# Fitting a Nanobody to a Ribonuclease H-like Domain: A Worked Example

The target is a putative ribonuclease H-like domain-containing protein from rose (*Rosa*). The binder is a nanobody, a single antibody domain that grips mainly through three loops, CDR1 to CDR3. Structures and outcomes alike were computed, not measured: the effect of each replacement was inferred from how a predictive model judged the interface.

Target sequence: MNFDGALDPINGICGLGVVFRDHFGVLKGAMAVPQIGYLSPRSVEALALLHGLRFAAHVGFGRLEIEGDALSIITSLQVECDDLSLEGHLLEEVKRLVESFEFCSSHFVKREGNQVAHRLAKEALKVSQPFLCLESGPPWLIQCVSIDFVSEV
Starting nanobody sequence: QVQLQESGGGLVQAGGSLRLSCAASGSFSSFLQVGWYRQAPGKEREQVAGIILSDIISYADSVKGRFTISRDNDTVYLQMNSLKPEDTAVYYCAAIRVDRARGRQLVPYWGQGTQVTVSS

The two are predicted to dock like this:
Amino acid sequence: MNFDGALDPINGICGLGVVFRDHFGVLKGAMAVPQIGYLSPRSVEALALLHGLRFAAHVGFGRLEIEGDALSIITSLQVECDDLSLEGHLLEEVKRLVESFEFCSSHFVKREGNQVAHRLAKEALKVSQPFLCLESGPPWLIQCVSIDFVSEV
Amino acid sequence: QVQLQESGGGLVQAGGSLRLSCAASGSFSSFLQVGWYRQAPGKEREQVAGIILSDIISYADSVKGRFTISRDNDTVYLQMNSLKPEDTAVYYCAAIRVDRARGRQLVPYWGQGTQVTVSS
Repeated sequence: MNFDGALDPINGICGLGVVFRDHFGVLKGAMAVPQIGYLSPRSVEALALLHGLRFAAHVGFGRLEIEGDALSIITSLQVECDDLSLEGHLLEEVKRLVESFEFCSSHFVKREGNQVAHRLAKEALKVSQPFLCLESGPPWLIQCVSIDFVSEV
Repeated sequence: QVQLQESGGGLVQAGGSLRLSCAASGSFSSFLQVGWYRQAPGKEREQVAGIILSDIISYADSVKGRFTISRDNDTVYLQMNSLKPEDTAVYYCAAIRVDRARGRQLVPYWGQGTQVTVSS
């Protein structure tokens, strides 16, 4: 599972992007969620992560590898200390959800390894309603997942 | 298998309020998405409001600030304030369940609809 956030501070809109792929890189699910409000980058990333995990739990994904380019969030998941930031409640809920999976690990990735989630977050800025899919998606998303493995964009 | 029943529709004057309810034969906690759609005569059915994963809420632009969606364990509500004649339609409750059988599929369920009429 990859997650990312996007901001449009001029219009007061945030975008949440989440993508699920199997170990062959095949699309298993995705989310693009618009969020109204002036949220910090850390808050937007934390929300994308939280909603991604809730979706995964609801649809029955039992084994996850969480990947994101928000180092402070990934680091917060790897320690047992409480997070006292504004995002602390979100991250405590994330930690409780992580315990519900059969297997769940987290890794920091550079932006280049998070392009599909970033694209979904950007697309969420353009829509008025959330987008979700399972096992398949729109042609542009399928192409984006394929390009993420290979050089051509 | 899943039955949805709307109630609370009726005739109201412009500027008035109505509260729609949707009862399920089971629990709404098992649904990925629940929401309200409407269809005016001669128009296509459109989404009015939705709840995804219990806390992602969305509204159509035409109803933002006037309508509020909420839910209990087995009931979904739509509070409609500052009603306009343009809000006249049949309102449908809808829910989407994930079938976790082979292939994990989204399965939609629809209510029968309730008429809302806003007079000027």

Residues are numbered sequentially along each chain. In the starting model, the nanobody lay across a target helix and neighbouring strands. From CDR1, binder Leu32 packed on target Phe55, His58 and Leu132, and its backbone hydrogen-bonded to His58. From CDR2, binder Leu53 covered target Arg54, Phe55 and His58, Asp55 formed a salt bridge with Arg54, and Ile56 packed on Val33 and His51. From CDR3, binder Arg100 and Arg104 hydrogen-bonded to the target's backbone, while Val98 and Leu106 met Leu134. Each round below tested replacements on the running best, which at first was this design.

## 1. p.Arg100Asn and p.Gly103Met

The p.Arg100Asn and p.Gly103Met variant was set against the running best, and its predicted binding to the target was indistinguishable. The running best stayed as it was.

Both positions lie in CDR3. Arg100 had hydrogen-bonded through its side chain to the backbone of target Ala57 and His58; Asn100 made only slight contact with Val59. Gly103 had grazed target Glu135, and Met103 found no lasting partner. Asparagine is shorter and uncharged, which may explain the lost bonds, yet the contacts do not show why losing them cost so little.

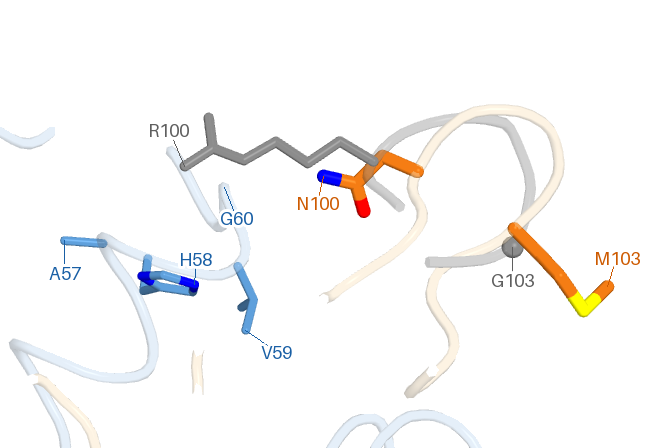
Close-up of p.Arg100Asn and p.Gly103Met near target Ala57, His58, Val59 and Gly60, with old side chains gray, new ones orange and target residues blue. Each close-up shows one of several predicted models, with close polar atoms joined by dashes; the text goes by what most predictions agree on, which may be fewer bonds.

## 2. p.Leu32His and p.Leu53Met

In the p.Leu32His and p.Leu53Met variant, recognition of the target was predicted to be far poorer, so neither replacement was kept.

Leu32 in CDR1 and Leu53 in CDR2 both packed on target Phe55 and His58; Leu32 also touched Leu132, and Leu53 touched Arg54. The model could not place the variant reliably, so its new contacts cannot be read. Histidine is more polar than leucine and may have suited the greasy surface of Phe55 and Leu132 less well, but the two replacements cannot be separated.

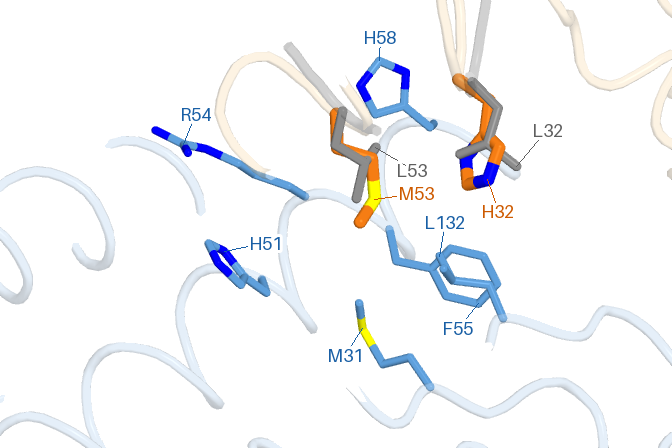
Close-up of p.Leu32His and p.Leu53Met near target Met31, His51, Arg54, Phe55, His58 and Leu132.

## 3. p.Leu32Ile and p.Ile52Tyr

Note: p.Leu32Ile with p.Ile52Tyr was expected to strengthen the complex with the target, by a plain margin. Both replacements were carried forward.

Ile32 kept its predecessor's packing on target Phe55, His58 and Leu132 but lost the backbone hydrogen bond to His58. In CDR2, Tyr52 packed on Pro130 and Leu132, just as Ile52 had. Nearby, binder Leu53 gave up Arg54 and His58 for His51, and the side chain of binder Ser58 gained a hydrogen bond to the backbone of target Ser128. Tyrosine's broad aromatic ring may suit a proline surface, though the gain belongs to the pair.

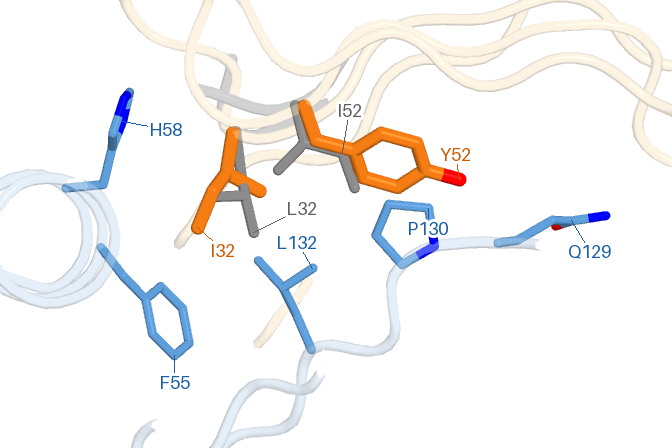
Close-up of p.Leu32Ile and p.Ile52Tyr near target Phe55, His58, Gln129, Pro130 and Leu132.

## 4. p.Leu53Ser and p.Arg100Asn

The p.Leu53Ser and p.Arg100Asn variant was set against the running best, and its predicted binding to the target was far inferior. The running best was unchanged.

Leu53 had packed on target Met31, His51 and Phe55, while Arg100 had hydrogen-bonded to the backbone of Ala57 and His58 and packed on Val59. No trustworthy placement emerged for the variant. Since p.Arg100Asn had been tolerated in round 1, albeit in an earlier background, the loss of leucine's greasy bulk at position 53 is the likelier cause.

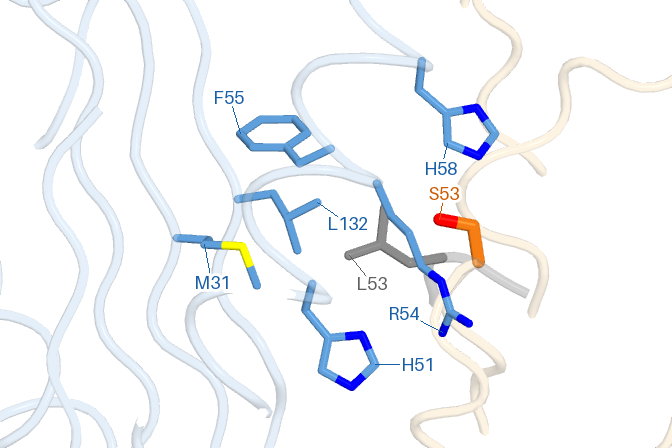
Close-up of p.Leu53Ser, laid onto the earlier design's pose, near target Met31, His51, Arg54, Phe55, His58 and Leu132.

## 5. p.Ser54Glu and p.Leu106Phe

In the p.Ser54Glu and p.Leu106Phe variant, recognition of the target was predicted to be better, a plain improvement. Both replacements joined the running best.

In CDR2, Ser54 had merely grazed target His58; Glu54 formed a salt bridge with Arg54 and a hydrogen bond with His58. In CDR3, Leu106 had packed on Leu134 alone, whereas Phe106 reached Phe55, Leu132, Cys133 and Leu134. Binder Leu53 regained packing on Arg54 and added a backbone hydrogen bond to it, and binder Asp55 hydrogen-bonded to His51. Tyr52 lost Leu132, and Ser58 lost its bond to Ser128. New charge pairing and a larger aromatic side chain plausibly both helped, but their shares are unknown.

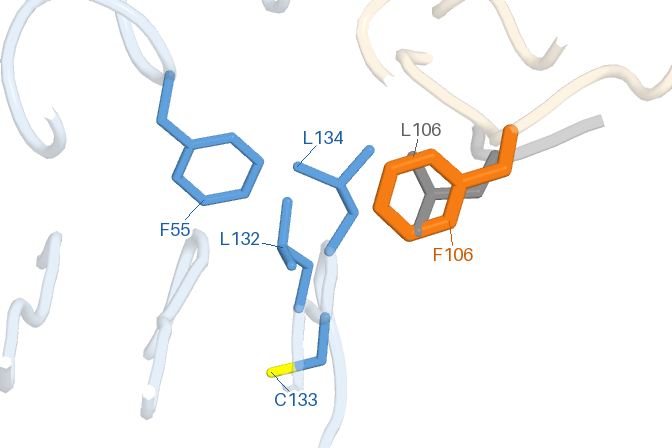
Close-up of p.Leu106Phe near target Phe55, Leu132, Cys133 and Leu134.

## 6. p.Ile32Leu and p.Tyr52Val

Note: p.Ile32Leu with p.Tyr52Val was expected to weaken the complex with the target, by a plain margin. Neither was kept.

Leu32 held target Phe55 and His58 but let go of Leu132. Val52 stayed on Pro130 and picked up Leu132, while binder Ser58 lost its packing on Pro130. Valine is smaller than tyrosine and has no ring, so it may have covered the proline less fully; the pairing leaves this open.

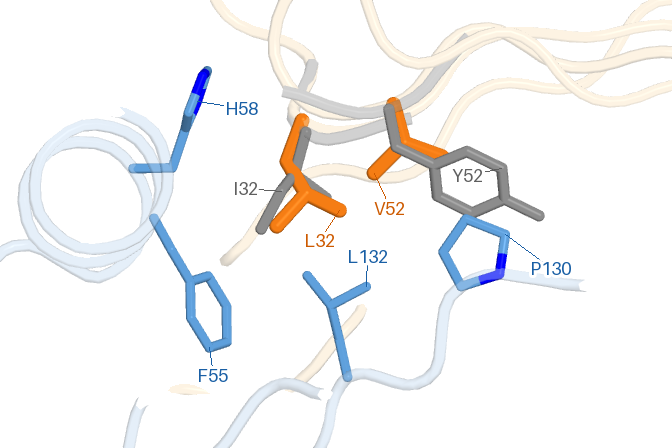
Close-up of p.Ile32Leu and p.Tyr52Val near target Phe55, His58, Pro130 and Leu132.

## 7. p.Tyr52Phe and p.Ile56Leu

The p.Tyr52Phe and p.Ile56Leu variant was set against the running best, and its predicted binding to the target was plainly inferior. The running best stood.

Both positions are in CDR2, and both kept their partners: Phe52 still packed on target Pro130, and Leu56 on Val33 and His51. The one listed loss was next door, where binder Glu54 no longer hydrogen-bonded to His58. That may have contributed, but the contacts do not fully explain the result.

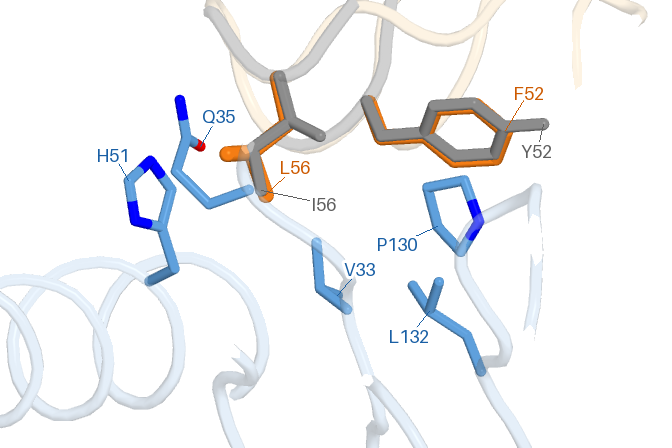
Close-up of p.Tyr52Phe and p.Ile56Leu near target Val33, Gln35, His51, Pro130 and Leu132.

## 8. p.Ile56Leu and p.Phe106Leu

In the p.Ile56Leu and p.Phe106Leu variant, recognition of the target was predicted to be plainly poorer, and the running best was retained.

Leu56 again kept target Val33 and His51. Leu106 shrank back to Leu134, giving up Phe55, Leu132 and Cys133. Binder Tyr52 regained Leu132 and Ser58 its hydrogen bond to the backbone of Ser128, but Leu53 lost its backbone bond to Arg54. Leucine's smaller, non-aromatic side chain probably accounts for the narrower contact at position 106.

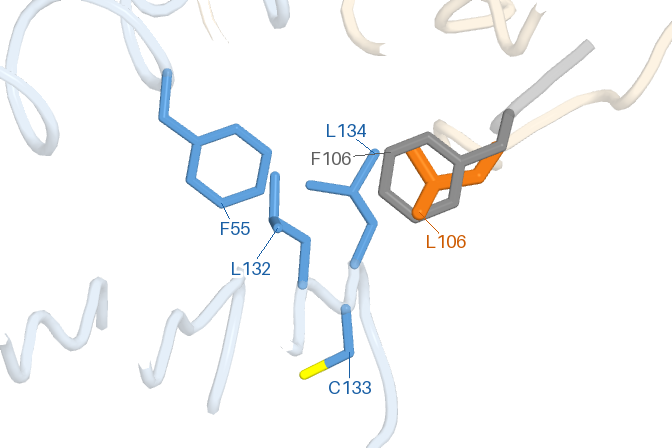
Close-up of p.Phe106Leu near target Phe55, Leu132, Cys133 and Leu134.

## 9. p.Ser29Thr and p.Tyr52Phe

Note: p.Ser29Thr with p.Tyr52Phe was expected to weaken the complex with the target, again plainly. The running best did not change.

Position 29, in CDR1, lies at the edge: serine and threonine alike only grazed target His58. Phe52 kept its packing on Pro130. As in round 7, binder Glu54 lost its hydrogen bond to His58. Phenylalanine lacks tyrosine's hydroxyl group, which might matter here, although no direct contact by that group was listed.

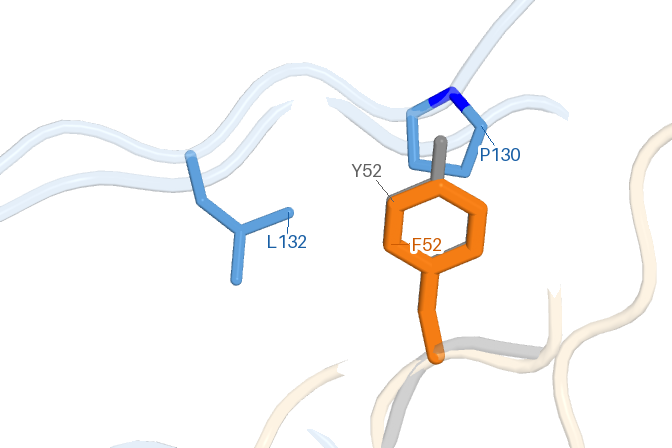
Close-up of p.Tyr52Phe near target Pro130 and Leu132.

## 10. p.Leu53Lys and p.Glu54Ile

The p.Leu53Lys and p.Glu54Ile variant was set against the running best, and its predicted binding to the target was far inferior. Both replacements were dropped.

Leu53 had packed on target Met31, His51, Arg54 and Phe55, with a backbone hydrogen bond to Arg54. Glu54 had held Arg54 by a salt bridge and His58 by a hydrogen bond. The variant gave no dependable pose. The swap put a positive charge near Arg54 and removed a negative one, so repulsion is a reasonable inference.

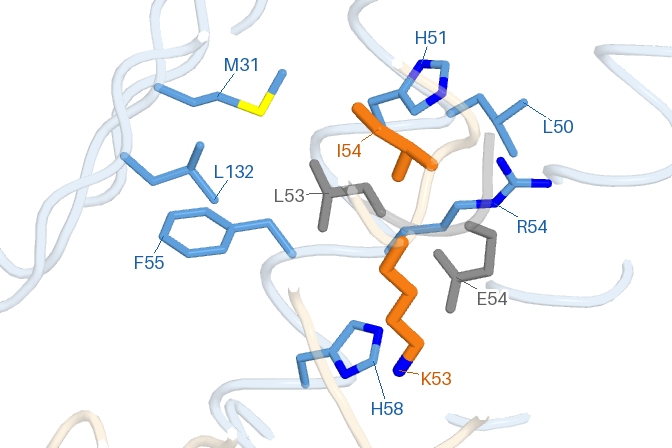
Close-up of p.Leu53Lys and p.Glu54Ile, laid onto the earlier design's pose, near target Met31, Leu50, His51, Arg54, Phe55, His58 and Leu132.

## 11. p.Leu53Asp and p.Glu54Gln

In the p.Leu53Asp and p.Glu54Gln variant, recognition of the target was predicted to be far poorer. The running best carried on unaltered.

The same two CDR2 contacts were at stake: Leu53's packing around target Phe55 and Glu54's salt bridge with Arg54. Once more the model reached no reliable placement. This time position 53 received a negative charge, which could in principle have suited Arg54; even so, a small charged group is a poor substitute for leucine against Met31 and Phe55.

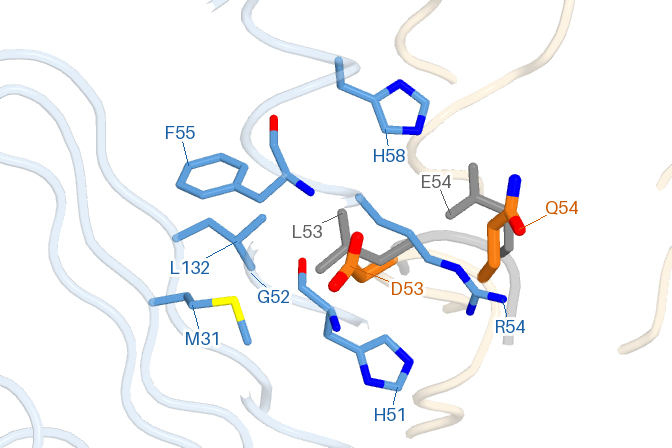
Close-up of p.Leu53Asp and p.Glu54Gln, laid onto the earlier design's pose, near target Met31, His51, Gly52, Arg54, Phe55, His58 and Leu132.

## 12. p.Ile32Gln and p.Arg104Tyr

Note: p.Ile32Gln with p.Arg104Tyr was expected to weaken the complex with the target, and by a large margin. Neither was adopted.

Gln32 hydrogen-bonded to the backbone of target His58 and packed on His58 and Val59, but lost Phe55 and Leu132. In CDR3, Arg104 had hydrogen-bonded to the backbone of Val59 and Gly60 and packed on Val59 and Phe61; Tyr104 kept only Phe61. Binder Leu53 also lost His51 and its backbone bond to Arg54. A polar side chain probably fitted the greasy patch at position 32 poorly, and its new hydrogen bond did not make up the difference.

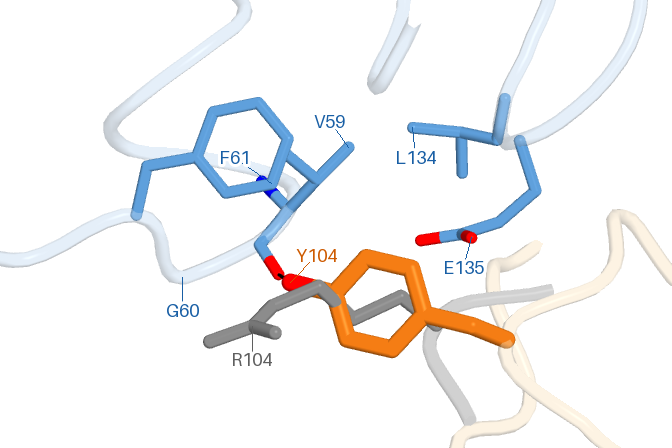
Close-up of p.Arg104Tyr near target Val59, Gly60, Phe61, Leu134 and Glu135.

## 13. p.Ile32Leu and p.Phe106Leu

The p.Ile32Leu and p.Phe106Leu variant was set against the running best, and its predicted binding to the target was plainly inferior. The running best held.

Leu32 this time kept target Phe55, His58 and Leu132. Leu106 again touched only Leu134. Hydrogen bonds disappeared in CDR2: Leu53's backbone bond to Arg54, Glu54's to His58 and Asp55's to His51. Tyr52 regained Leu132, and Ser58 its bond to Ser128. The smaller side chain at 106 is a plausible contributor, not a proven one.

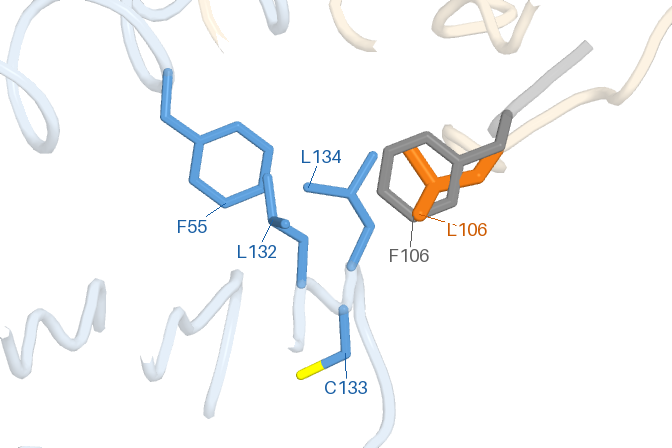
Close-up of p.Phe106Leu near target Phe55, Leu132, Cys133 and Leu134.

## 14. p.Ser30Met and p.Phe106Gly

In the p.Ser30Met and p.Phe106Gly variant, recognition of the target was predicted to be far poorer, and the running best was kept.

At position 30, in CDR1, serine and methionine alike only brushed target His58. Gly106 had no lasting contact at all, and binder Ile32 lost Phe55 and Leu132 as well. Binder Arg104 gained packing on Glu135, which did not compensate. Glycine has no side chain to fill the space phenylalanine had occupied, a likely reason for the decline.

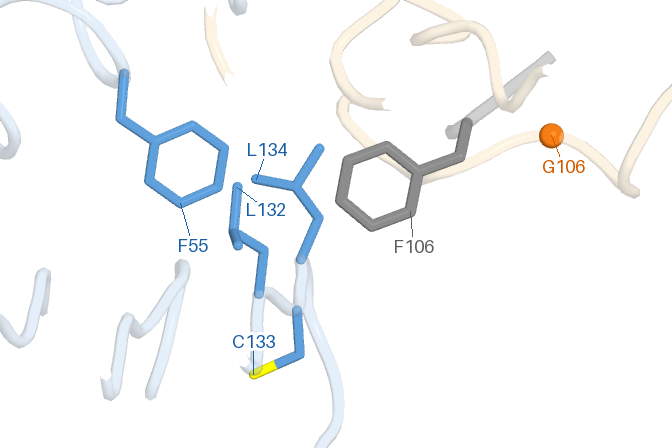
Close-up of p.Phe106Gly near target Phe55, Leu132, Cys133 and Leu134.

## 15. p.Leu53Pro and p.Val98Trp

Note: p.Leu53Pro with p.Val98Trp was expected to weaken the complex with the target, by a large margin. The running best remained in place.

Leu53 had contributed its packing on target Met31, His51, Arg54 and Phe55 and its backbone bond to Arg54; Val98, in CDR3, had packed on His58, Val59 and Leu134. The variant's pose was too uncertain to interpret. Proline is rigid and tryptophan far bulkier than valine, so either could have disturbed the fit.

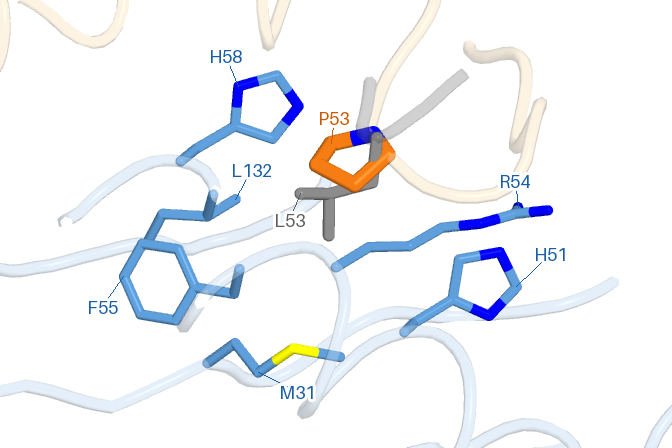
Close-up of p.Leu53Pro, laid onto the earlier design's pose, near target Met31, His51, Arg54, Phe55, His58 and Leu132.

## 16. p.Tyr52Phe and p.Arg104Tyr

The p.Tyr52Phe and p.Arg104Tyr variant was set against the running best, and its predicted binding to the target was plainly inferior. Neither replacement was retained.

Phe52 still packed on target Pro130. Tyr104 kept Val59 and Phe61 and added Glu135, but the hydrogen bonds from Arg104 to the backbone of Val59 and Gly60 were gone. Their loss may have outweighed the extra packing, though Phe52 could have contributed too.

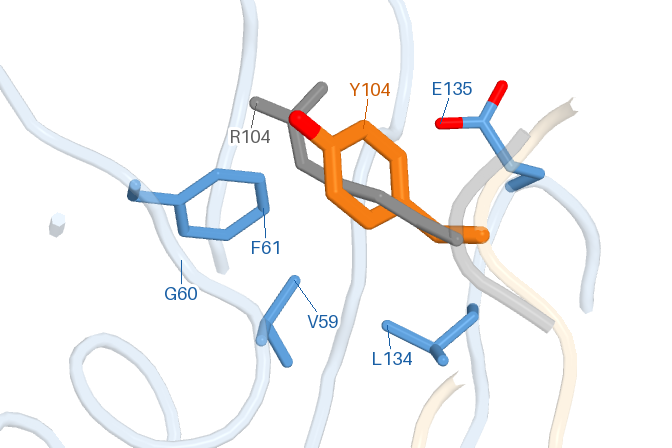
Close-up of p.Arg104Tyr near target Val59, Gly60, Phe61, Leu134 and Glu135.

## The final design

The overall best was the design from round 5, carrying p.Leu32Ile, p.Ile52Tyr, p.Ser54Glu and p.Leu106Phe. It was predicted to bind far better than the starting nanobody, with moderate confidence in its modelled interface.

Final nanobody sequence: QVQLQESGGGLVQAGGSLRLSCAASGSFSSFIQVGWYRQAPGKEREQVAGIYLEDIISYADSVKGRFTISRDNDTVYLQMNSLKPEDTAVYYCAAIRVDRARGRQFVPYWGQGTQVTVSS

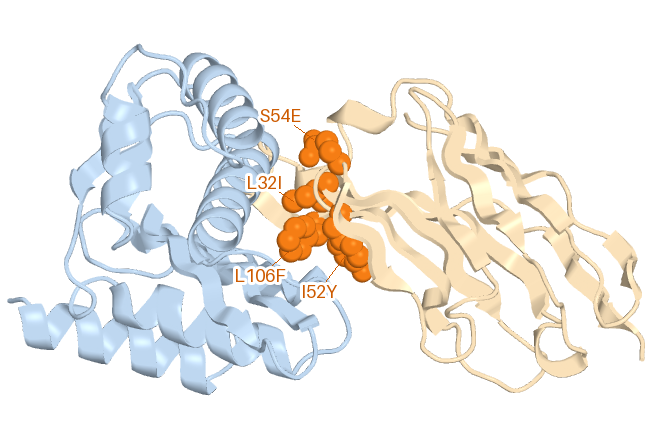
The whole final complex, with the target pale blue, the binder pale orange and the side chains that differ from the start shown as orange spheres.

## What this target wants from a binder

The predictions favor a greasy centre ringed by charge and hydrogen bonds. Binder position 53 looked the least forgiving: methionine, serine, lysine, aspartate and proline all accompanied large predicted losses, so leucine is the side chain to keep against target Met31, His51, Arg54 and Phe55. Each was tested with a partner, however, so the evidence is strong only as a pattern.

Position 32 favors a greasy side chain, with isoleucine preferred; variants with polar histidine or glutamine there fared far worse, and those with leucine plainly worse. Position 106 favors phenylalanine, which spans target Phe55, Leu132, Cys133 and Leu134. Leucine covered less, and glycine nothing. Position 52 favors tyrosine over phenylalanine or valine beside Pro130, although the contacts do not say why phenylalanine fell short. At position 56, isoleucine is the safer choice, since both variants with leucine did worse despite unchanged contacts there.

Around this centre, target Arg54 calls for negative charge, supplied by binder Glu54 and Asp55. Glu54 was never altered without Leu53, so its own worth is unsettled. Arg104 appears useful for its hydrogen bonds to the target's backbone, and both variants with tyrosine there did worse. Arg100 seemed more dispensable, at least in the starting design.

What to avoid, then, is polarity or charge at positions 32 and 53, lost bulk at 106, and positive charge close to target Arg54. These remain lessons from predictions, and only experiment can show whether the design binds.